Target, the EthD domain-containing protein from Neoarthrinium moseri: MSKLERVLRLAGTYRRSENLSEKQFYEYISGRHGVECAKIHAKYGVLKYQMAFNTASMRALADSMRISYRMDDHDVEIEYYFKDAAALVALSADKDFQALHIECLPYVQINKSTATMTWIEVYVDNGELVNISSEGKSLQPSFEEQSSVEPALPVANYHDDAGNA

Starting minibinder: MFSEREKKSGREFIKNADDELDELEESYESKGDDPSPSNIEYVKKLKELVKKYKEGKTDIEDVLKGFLKAFEKRIVPL

This is the structural model for those sequences.
Amino acid sequence: MSKLERVLRLAGTYRRSENLSEKQFYEYISGRHGVECAKIHAKYGVLKYQMAFNTASMRALADSMRISYRMDDHDVEIEYYFKDAAALVALSADKDFQALHIECLPYVQINKSTATMTWIEVYVDNGELVNISSEGKSLQPSFEEQSSVEPALPVANYHDDAGNA
Amino acid sequence: MFSEREKKSGREFIKNADDELDELEESYESKGDDPSPSNIEYVKKLKELVKKYKEGKTDIEDVLKGFLKAFEKRIVPL
């Protein structure tokens, strides 16, 4: 049986700026932004960094399969996987990464961006059942264990954000 | 200090930033989107930086320095 290892996931969803075609957006985000950011992410020990492009062709595939729920309208989902939040904090402070963030600003509609932060629970890995006992019981943490986190940054004082963010 | 690519991106962002930042601020103020006062203050700081630039009171390097300062102690995942 594999030993449980907790992995944090940060995911963001983004809409392309209205003046861009899907192709223009893809060529920048996949062709430059992803490549340059990946080099920095690898330096900070990010476990996985991946993008999922929600293109018209993917929407058409999903529609042909009659997926029962409303399809999300973002253009890309970008995912980071890391062992602890310290890696993400260090990455976010990297000046080359911050420069790439500035470079990217006109490509996305920041008002339509979303983010989630989650622990990851894996049940199938490379086609094999994982984290399930021989008796068919979950080996994932209890809710209390999975919900127990230490902040990676000091809890922000709102007065500090107002004056020195 | 900033590359020509960064300056170009900054100028391009600023052209449409008013509408984007207004919408972002409104979503943070509405129920269920983001109750954190620090996010609203962050957006207001960005709006001030954009406003001063458009009024000719600052140049693009000033705005970009302000953006970097506004990013401090925040997660910038994109």
């Amino acid at each position: 049986m594999s030993k449980l290892e907790r992995v944090l996931r940060l995911a963001g969803t983004y809409r392309r700026s209205e003046n861009l075609s899907e192709k223009q957006f893809y060529e920048y985000i996949s062709g430059r932004h992803g490549v340059e950011c990946a080099k920095i992410h690898a330096k900070y020990g990010v476990l996985k960094y991946q993008m999922a492009f929600n293109t018209a062709s993917m929407r058409a595939l999903a529609d042909s399969m009659r997926i029962s729920y409303r399809m999300d309208d973002h253009d890309v989902e970008i995912e980071y996987y890391f062992k602890d939040a310290a890696a993400l904090v260090a990455l976010s402070a990297d000046k080359d990464f911050q420069a790439l963030h500035i470079e990217c600003l006109p490509y996305v509609q920041i008002n339509k961006s979303t983010a989630t932060m989650t622990w990851i629970e894996v049940y199938v890995d490379n086609g094999e059942l994982v984290n399930i006992s021989s008796e068919g019981k979950s080996l994932q943490p209890s809710f209390e264990e999975q919900s127990s986190v230490e902040p990676a940054l000091p809890v922000a004082n709102y007065h500090d954000d107002a004056g020195n963010a | 200090m900033f590359s020509e690519r960064e300056k170009k991106s900054g100028r391009e962002f600023i052209k449409n930033a008013d509408d984007e930042l207004d919408e972002l601020e409104e979503s943070y103020e509405s129920k269920g989107d983001d109750p954190s006062p620090s996010n609203i203050e962050y957006v207001k700081k960005l709006k001030e930086l954009v406003k001063k630039y458009k009024e000719g009171k600052t140049d693009i390097e000033d705005v970009l320095k302000g953006f970097l300062k506004a990013f401090e102690k925040r997660i910038v995942p994109l």

All structures and binding outcomes here were predicted by computation, and none was measured.

Trial 1 made E41D+L64F+L78M in the starting binder, and predicted binding was much weaker. L64, in helix 3, had rested against the target's I102, and the C-terminal L78 against its Y14, C104 and V108, while E41 in helix 2 had only grazed its Y158. The mutant could not be placed reliably, so the cause stayed unclear and the starting design remained the template.

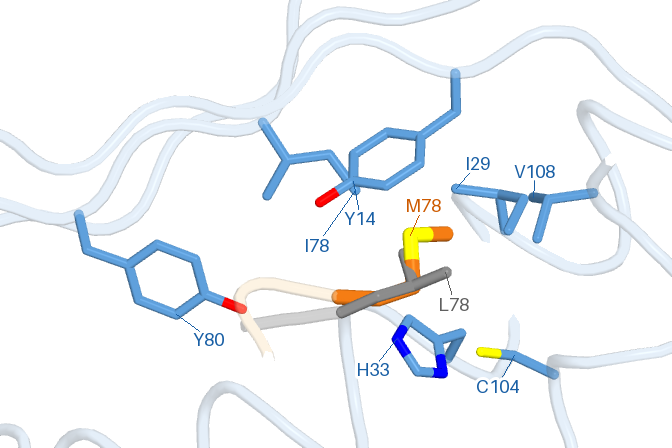
L78M near the target's Y14, C104 and V108, with the old side chain in gray, the new one in orange and target residues in blue. Dashes in these pictures mark polar contacts in a single prediction; the text goes by what most predictions agree on, which may be fewer bonds.

Trial 2, S9A+F71Y, left predicted binding about the same. In helix 1, alanine stayed against the target's E103 and P106 but lacked the serine's hydrogen bond to the E103 backbone. In helix 3, tyrosine gained a hydrogen bond to the target's H101 and lost touch with I102. These changes may have offset each other, and neither was kept.

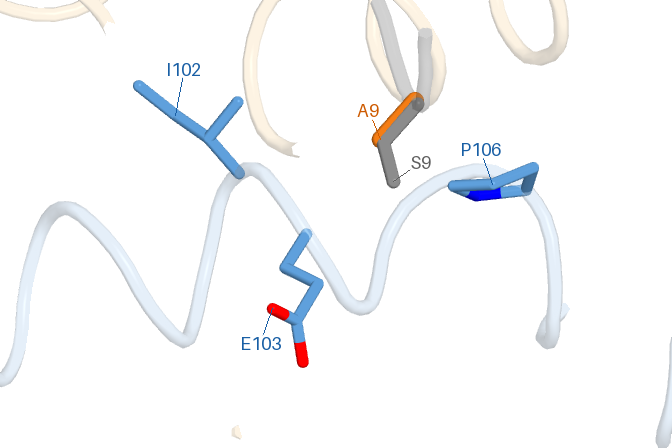
S9A beside the target's I102, E103 and P106.

Trial 3 combined E23D+L68Y+F71Y, and the predicted effect was positive. D23, in helix 1, kept the hydrogen bond to the target's N111, and Y71 touched H101 and I102 as phenylalanine had. Where L68 had reached only the target's I102, tyrosine also lay along K95 and Q98 and hydrogen-bonded to the A99 backbone. That broader coverage is a plausible explanation, though no mutation was isolated. All three entered the template.

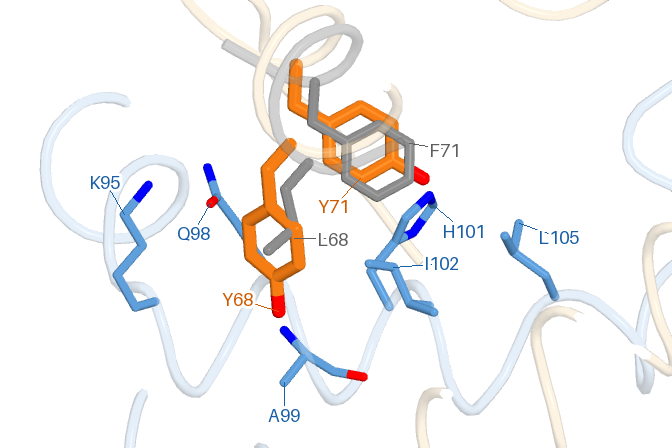
L68Y and F71Y along the target's K95, Q98, A99, H101 and I102.

In trial 4, L78K scored below the template. Lysine reached the target's Y14 and V108 as well as C104 and hydrogen-bonded to H101, but the binder's R74 and V76 lost their backbone hydrogen bonds to the target's S92. Placing a charge among largely nonpolar side chains probably cost more than the new contacts returned.

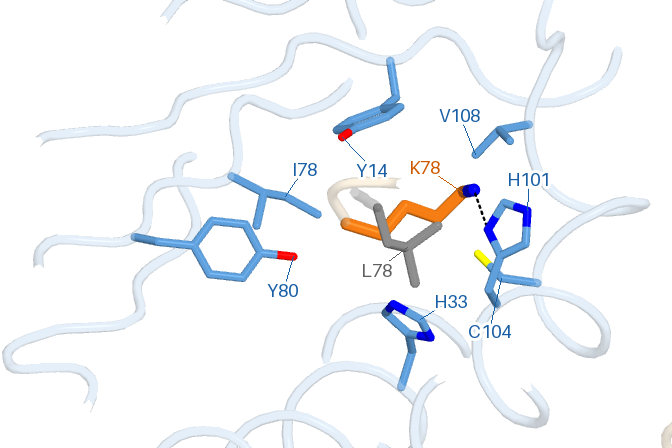
L78K among the target's Y14, H101, C104 and V108.

Trial 5, A70G, was expected to hurt binding. Neither residue made lasting contact with the target, so direct contacts offer no explanation. Glycine favors a helix less than alanine does and may have loosened helix 3.

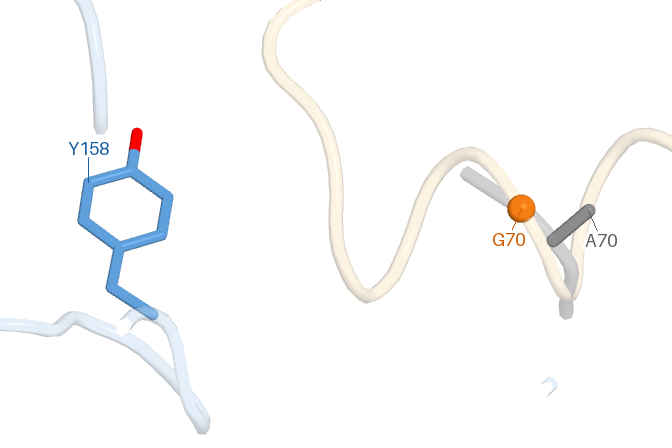
A70G with the target's Y158.

With F13S+L24I in trial 6, predicted binding was far weaker. In helix 1, F13 had covered the target's L105 and I110, and L24 had met its N111. No dependable model of the complex emerged. Replacing a large hydrophobic ring with a small polar group is the likelier cause, but L24I may have contributed.

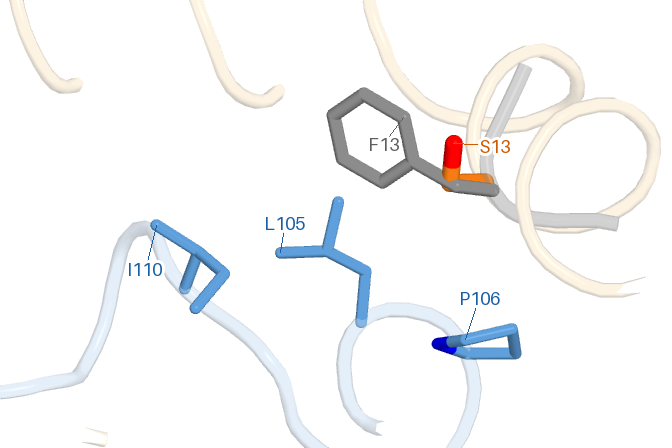
F13S beside the target's L105, P106 and I110.

Trial 7 introduced E41K+K69R+R74K, with a strongly negative predicted effect. Position 41 lost its contact with the target's Y158, and position 69 made no steady contact either way. In the binder's C-terminal loop, the backbone hydrogen bonds from positions 74 and 76 to the target's S92 disappeared. The loop may have been less well anchored, though these losses hardly explain so large a drop.

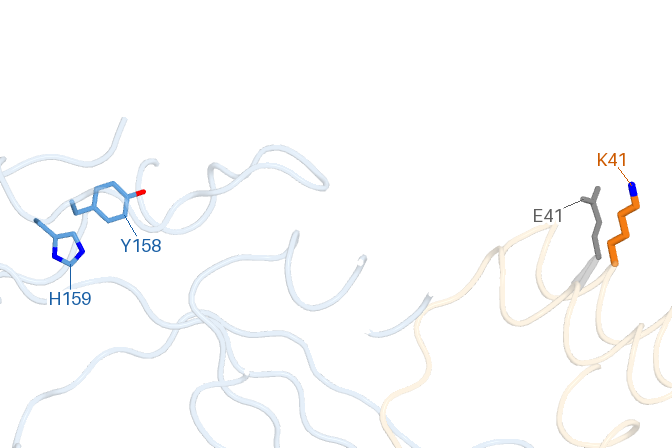
E41K near the target's Y158 and H159.

Trial 8, G10M, scored above the template. Glycine had offered the target no side chain, whereas methionine reached from helix 1 to its I102, which the binder's L64 stopped touching. Methionine probably covered this hydrophobic spot better and may also have steadied the helix. It was carried forward.

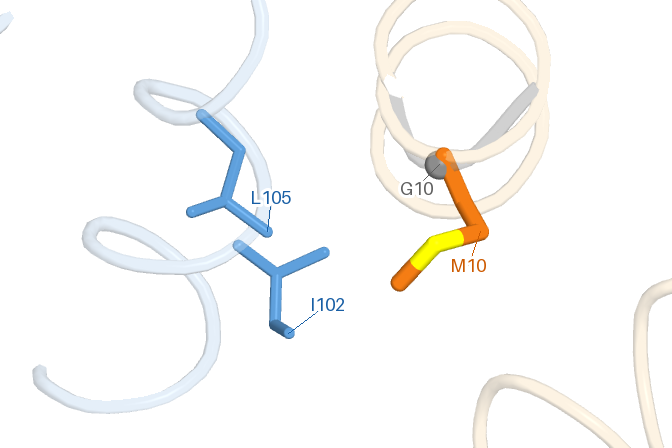
G10M beside the target's I102 and L105.

Trial 9 changed the C-terminal loop with V76L+P77F, and predicted binding was stronger. Valine had touched only the target's H101, while leucine added F97, Q98 and a backbone hydrogen bond to S92. Proline had met only the target's L10, while phenylalanine spread over L10, G12, Y14, Y80 and A115 on the strands. The larger nonpolar side chains seem to have filled this site more completely, and both joined the template.

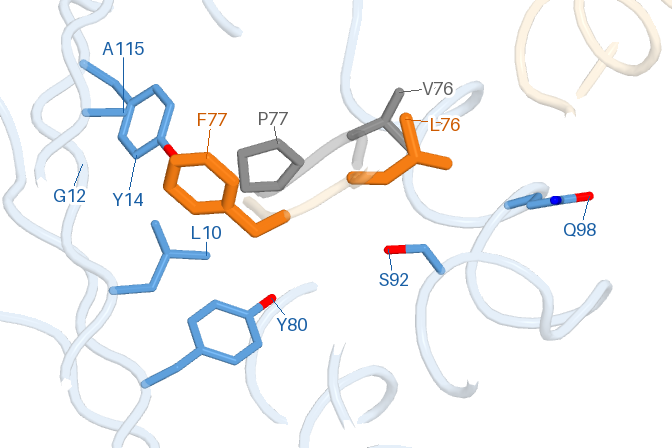
V76L and P77F with the target's L10, G12, Y14, Y80, S92, Q98 and A115.

In trial 10, F67G+Y71R+L78A scored far below the template. Glycine gave up F67's contacts with the target's I102 and L105, and arginine only brushed the helix that Y71 had lain against. Alanine kept the backbone hydrogen bonds to the target's H33, Y49 and Y80 but lost L78's nonpolar contacts. Those bonds evidently could not make up for so much lost hydrophobic surface.

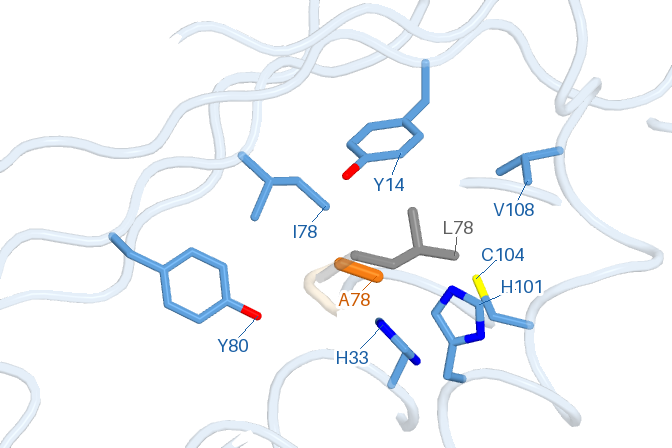
L78A among the target's Y14, H33, Y80, C104 and V108.

Trial 11 paired S9A+E41K, and the predicted effect was negative. Alanine again forfeited the hydrogen bond to the backbone of the target's E103. K41 skimmed the target's G163 and N164, where glutamate had made no steady contact. Since S9A had been part of a neutral pair in trial 2, the charge reversal may share the blame.

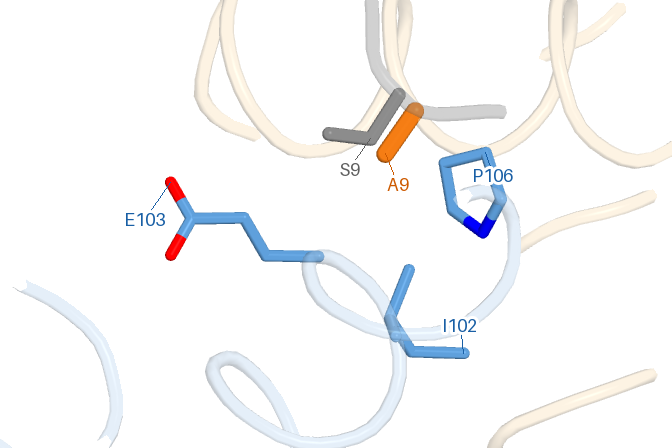
S9A next to the target's E103 and P106.

Trial 12, F13L+F77Y+L78M, was expected to hurt binding considerably. L13 kept the target's L105 and P106 but no longer reached I110. Y77 lost the target's G12, M78 lost its H101, and the binder's F67 came away from the target's L105. Each swap was conservative, which suggests that these sites depend on shape as well as hydrophobicity.

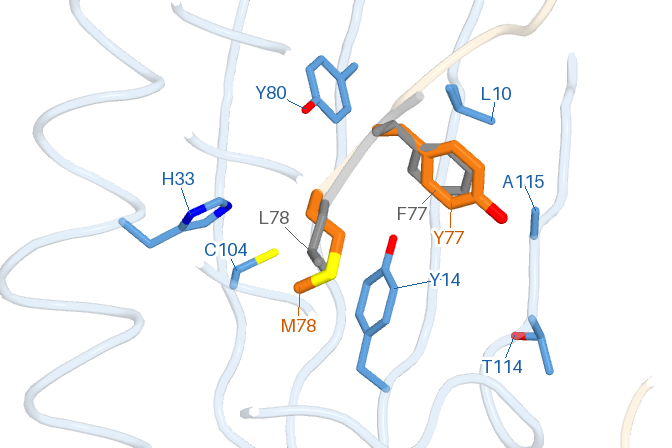
F77Y and L78M with the target's L10, Y14, Y80, C104 and A115.

For L64M+F77W in trial 13, predicted binding was weaker. Methionine made fuller contact with the target's I102 than leucine had. Tryptophan gained a hydrogen bond to the target's Y14 but lost G12. The contacts alone do not explain the decline, although the bulkier ring may have fitted less well.

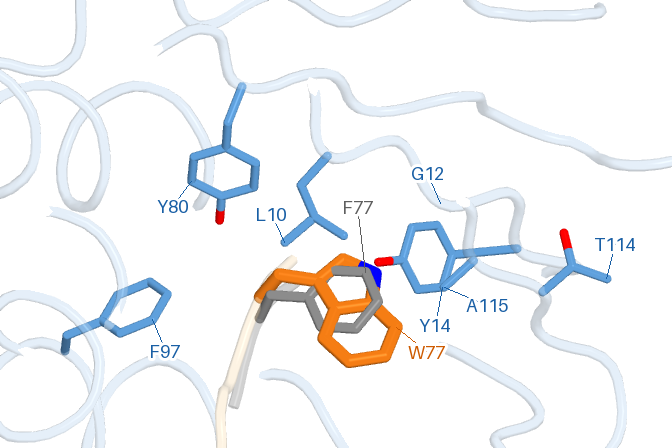
W77 from F77W against the target's L10, G12, Y14, Y80 and A115.

Trial 14, R5W+F67D+Y71S, had a large negative predicted effect. In helix 1, tryptophan removed a like-charge approach to the target's R32 but also the salt bridge to E103. D67 only grazed the target's I102, and S71 made no lasting contact. As in trial 10, stripping both rings from helix 3 probably left the target's hydrophobic patch poorly covered.

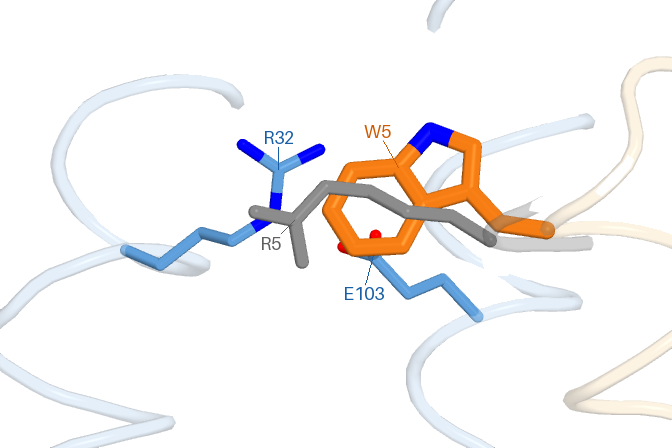
R5W near the target's R32 and E103.

Trial 15 made L64A+Y71L+F77W and scored far below the template. A64 lost an already faint contact with the target's I102. L71 still met the target's H101 and I102, but without tyrosine's hydrogen bond or its reach to Q98. W77 lay on the target's strands, this time including G12, while the binder's L78 lost its contacts with Y49 and H101. A thinner helix 3 face and a disturbed terminus may both have mattered.

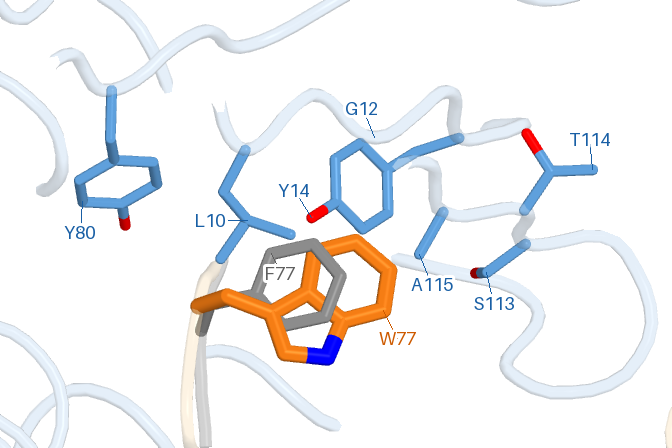
F77W beside the target's L10, G12, Y14, T114 and A115.

In trial 16, F77S+L78N was expected to hurt binding. Neither small polar residue held on to the target, and the binder shifted position. Its Y71 lost the hydrogen bond to the target's H101 and the contact with I102, and its I75 left the target's L88. The two terminal hydrophobic residues thus appeared to anchor the binder's placement.

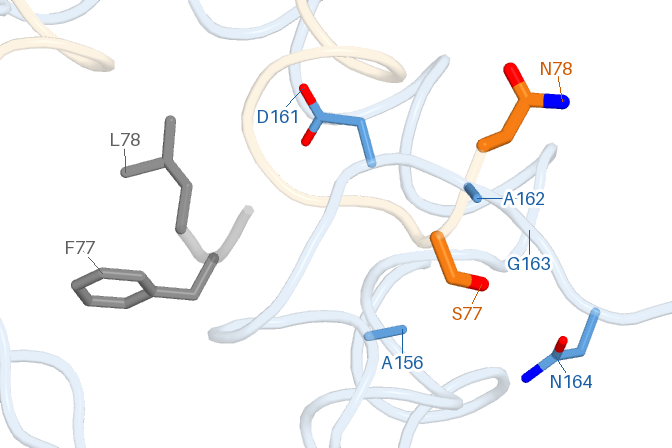
F77S and L78N, with the old binder laid onto the new pose, near the target's A156 and D161 to N164.

Trial 17, R5K+S9I, gave much weaker predicted binding. Lysine kept the salt bridge to the target's E103 and stayed near the like charge of R32, but no longer lay against it. Isoleucine could not make the serine's hydrogen bond, and the binder's E12 and F13 both lost the target's P106. The branched side chain may have pushed helix 1 out of place, though the mutations were not tested separately.

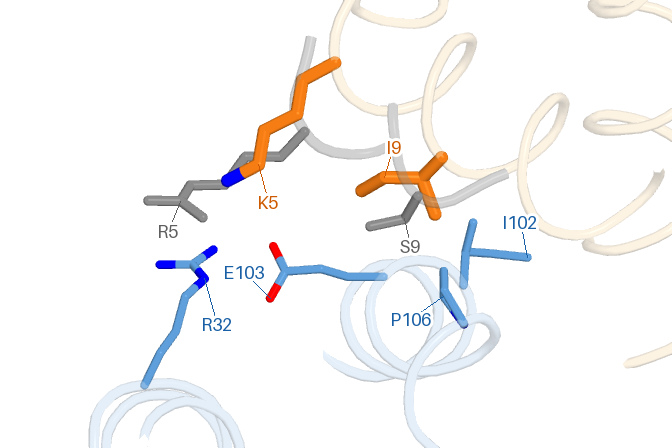
R5K and S9I with the target's R32, I102, E103 and P106.

The best design was the template from trial 9, carrying G10M+E23D+L68Y+F71Y+V76L+P77F. It scored far above the starting binder, and its interface was predicted with confidence.

Final sequence: MFSEREKKSMREFIKNADDELDDLEESYESKGDDPSPSNIEYVKKLKELVKKYKEGKTDIEDVLKGFYKAYEKRILFL

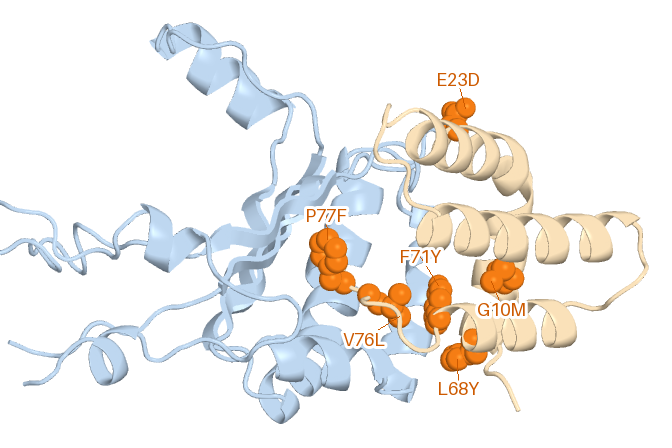
The final complex, with the target in pale blue, the binder in pale orange and the side chains that differ from the start as orange spheres.

Against this target, the predictions favor a hydrophobic C-terminal loop on the binder: L76 against the target's F97, Q98 and H101, F77 across its strands, and L78 among its Y14, C104 and V108, with the binder's backbone hydrogen-bonded to H33, Y49 and Y80. They also favor covering the target's Q98 to I110 stretch with large nonpolar or aromatic side chains, supplied by the binder's M10, F13, F67, Y68 and Y71. Around that core, the best model kept polar links from the binder's R5 and S9 to the target's E103, and from its E20 and D23 to the target's I110 backbone and N111.

The predictions disfavor lysine at binder position 78 and glycine at 70, each tested alone. With less certainty, because the mutations came in groups, they also argue against small or charged replacements for the aromatic rings, tyrosine or tryptophan at 77, other replacements for L78, isoleucine at 9 and lysine at 41.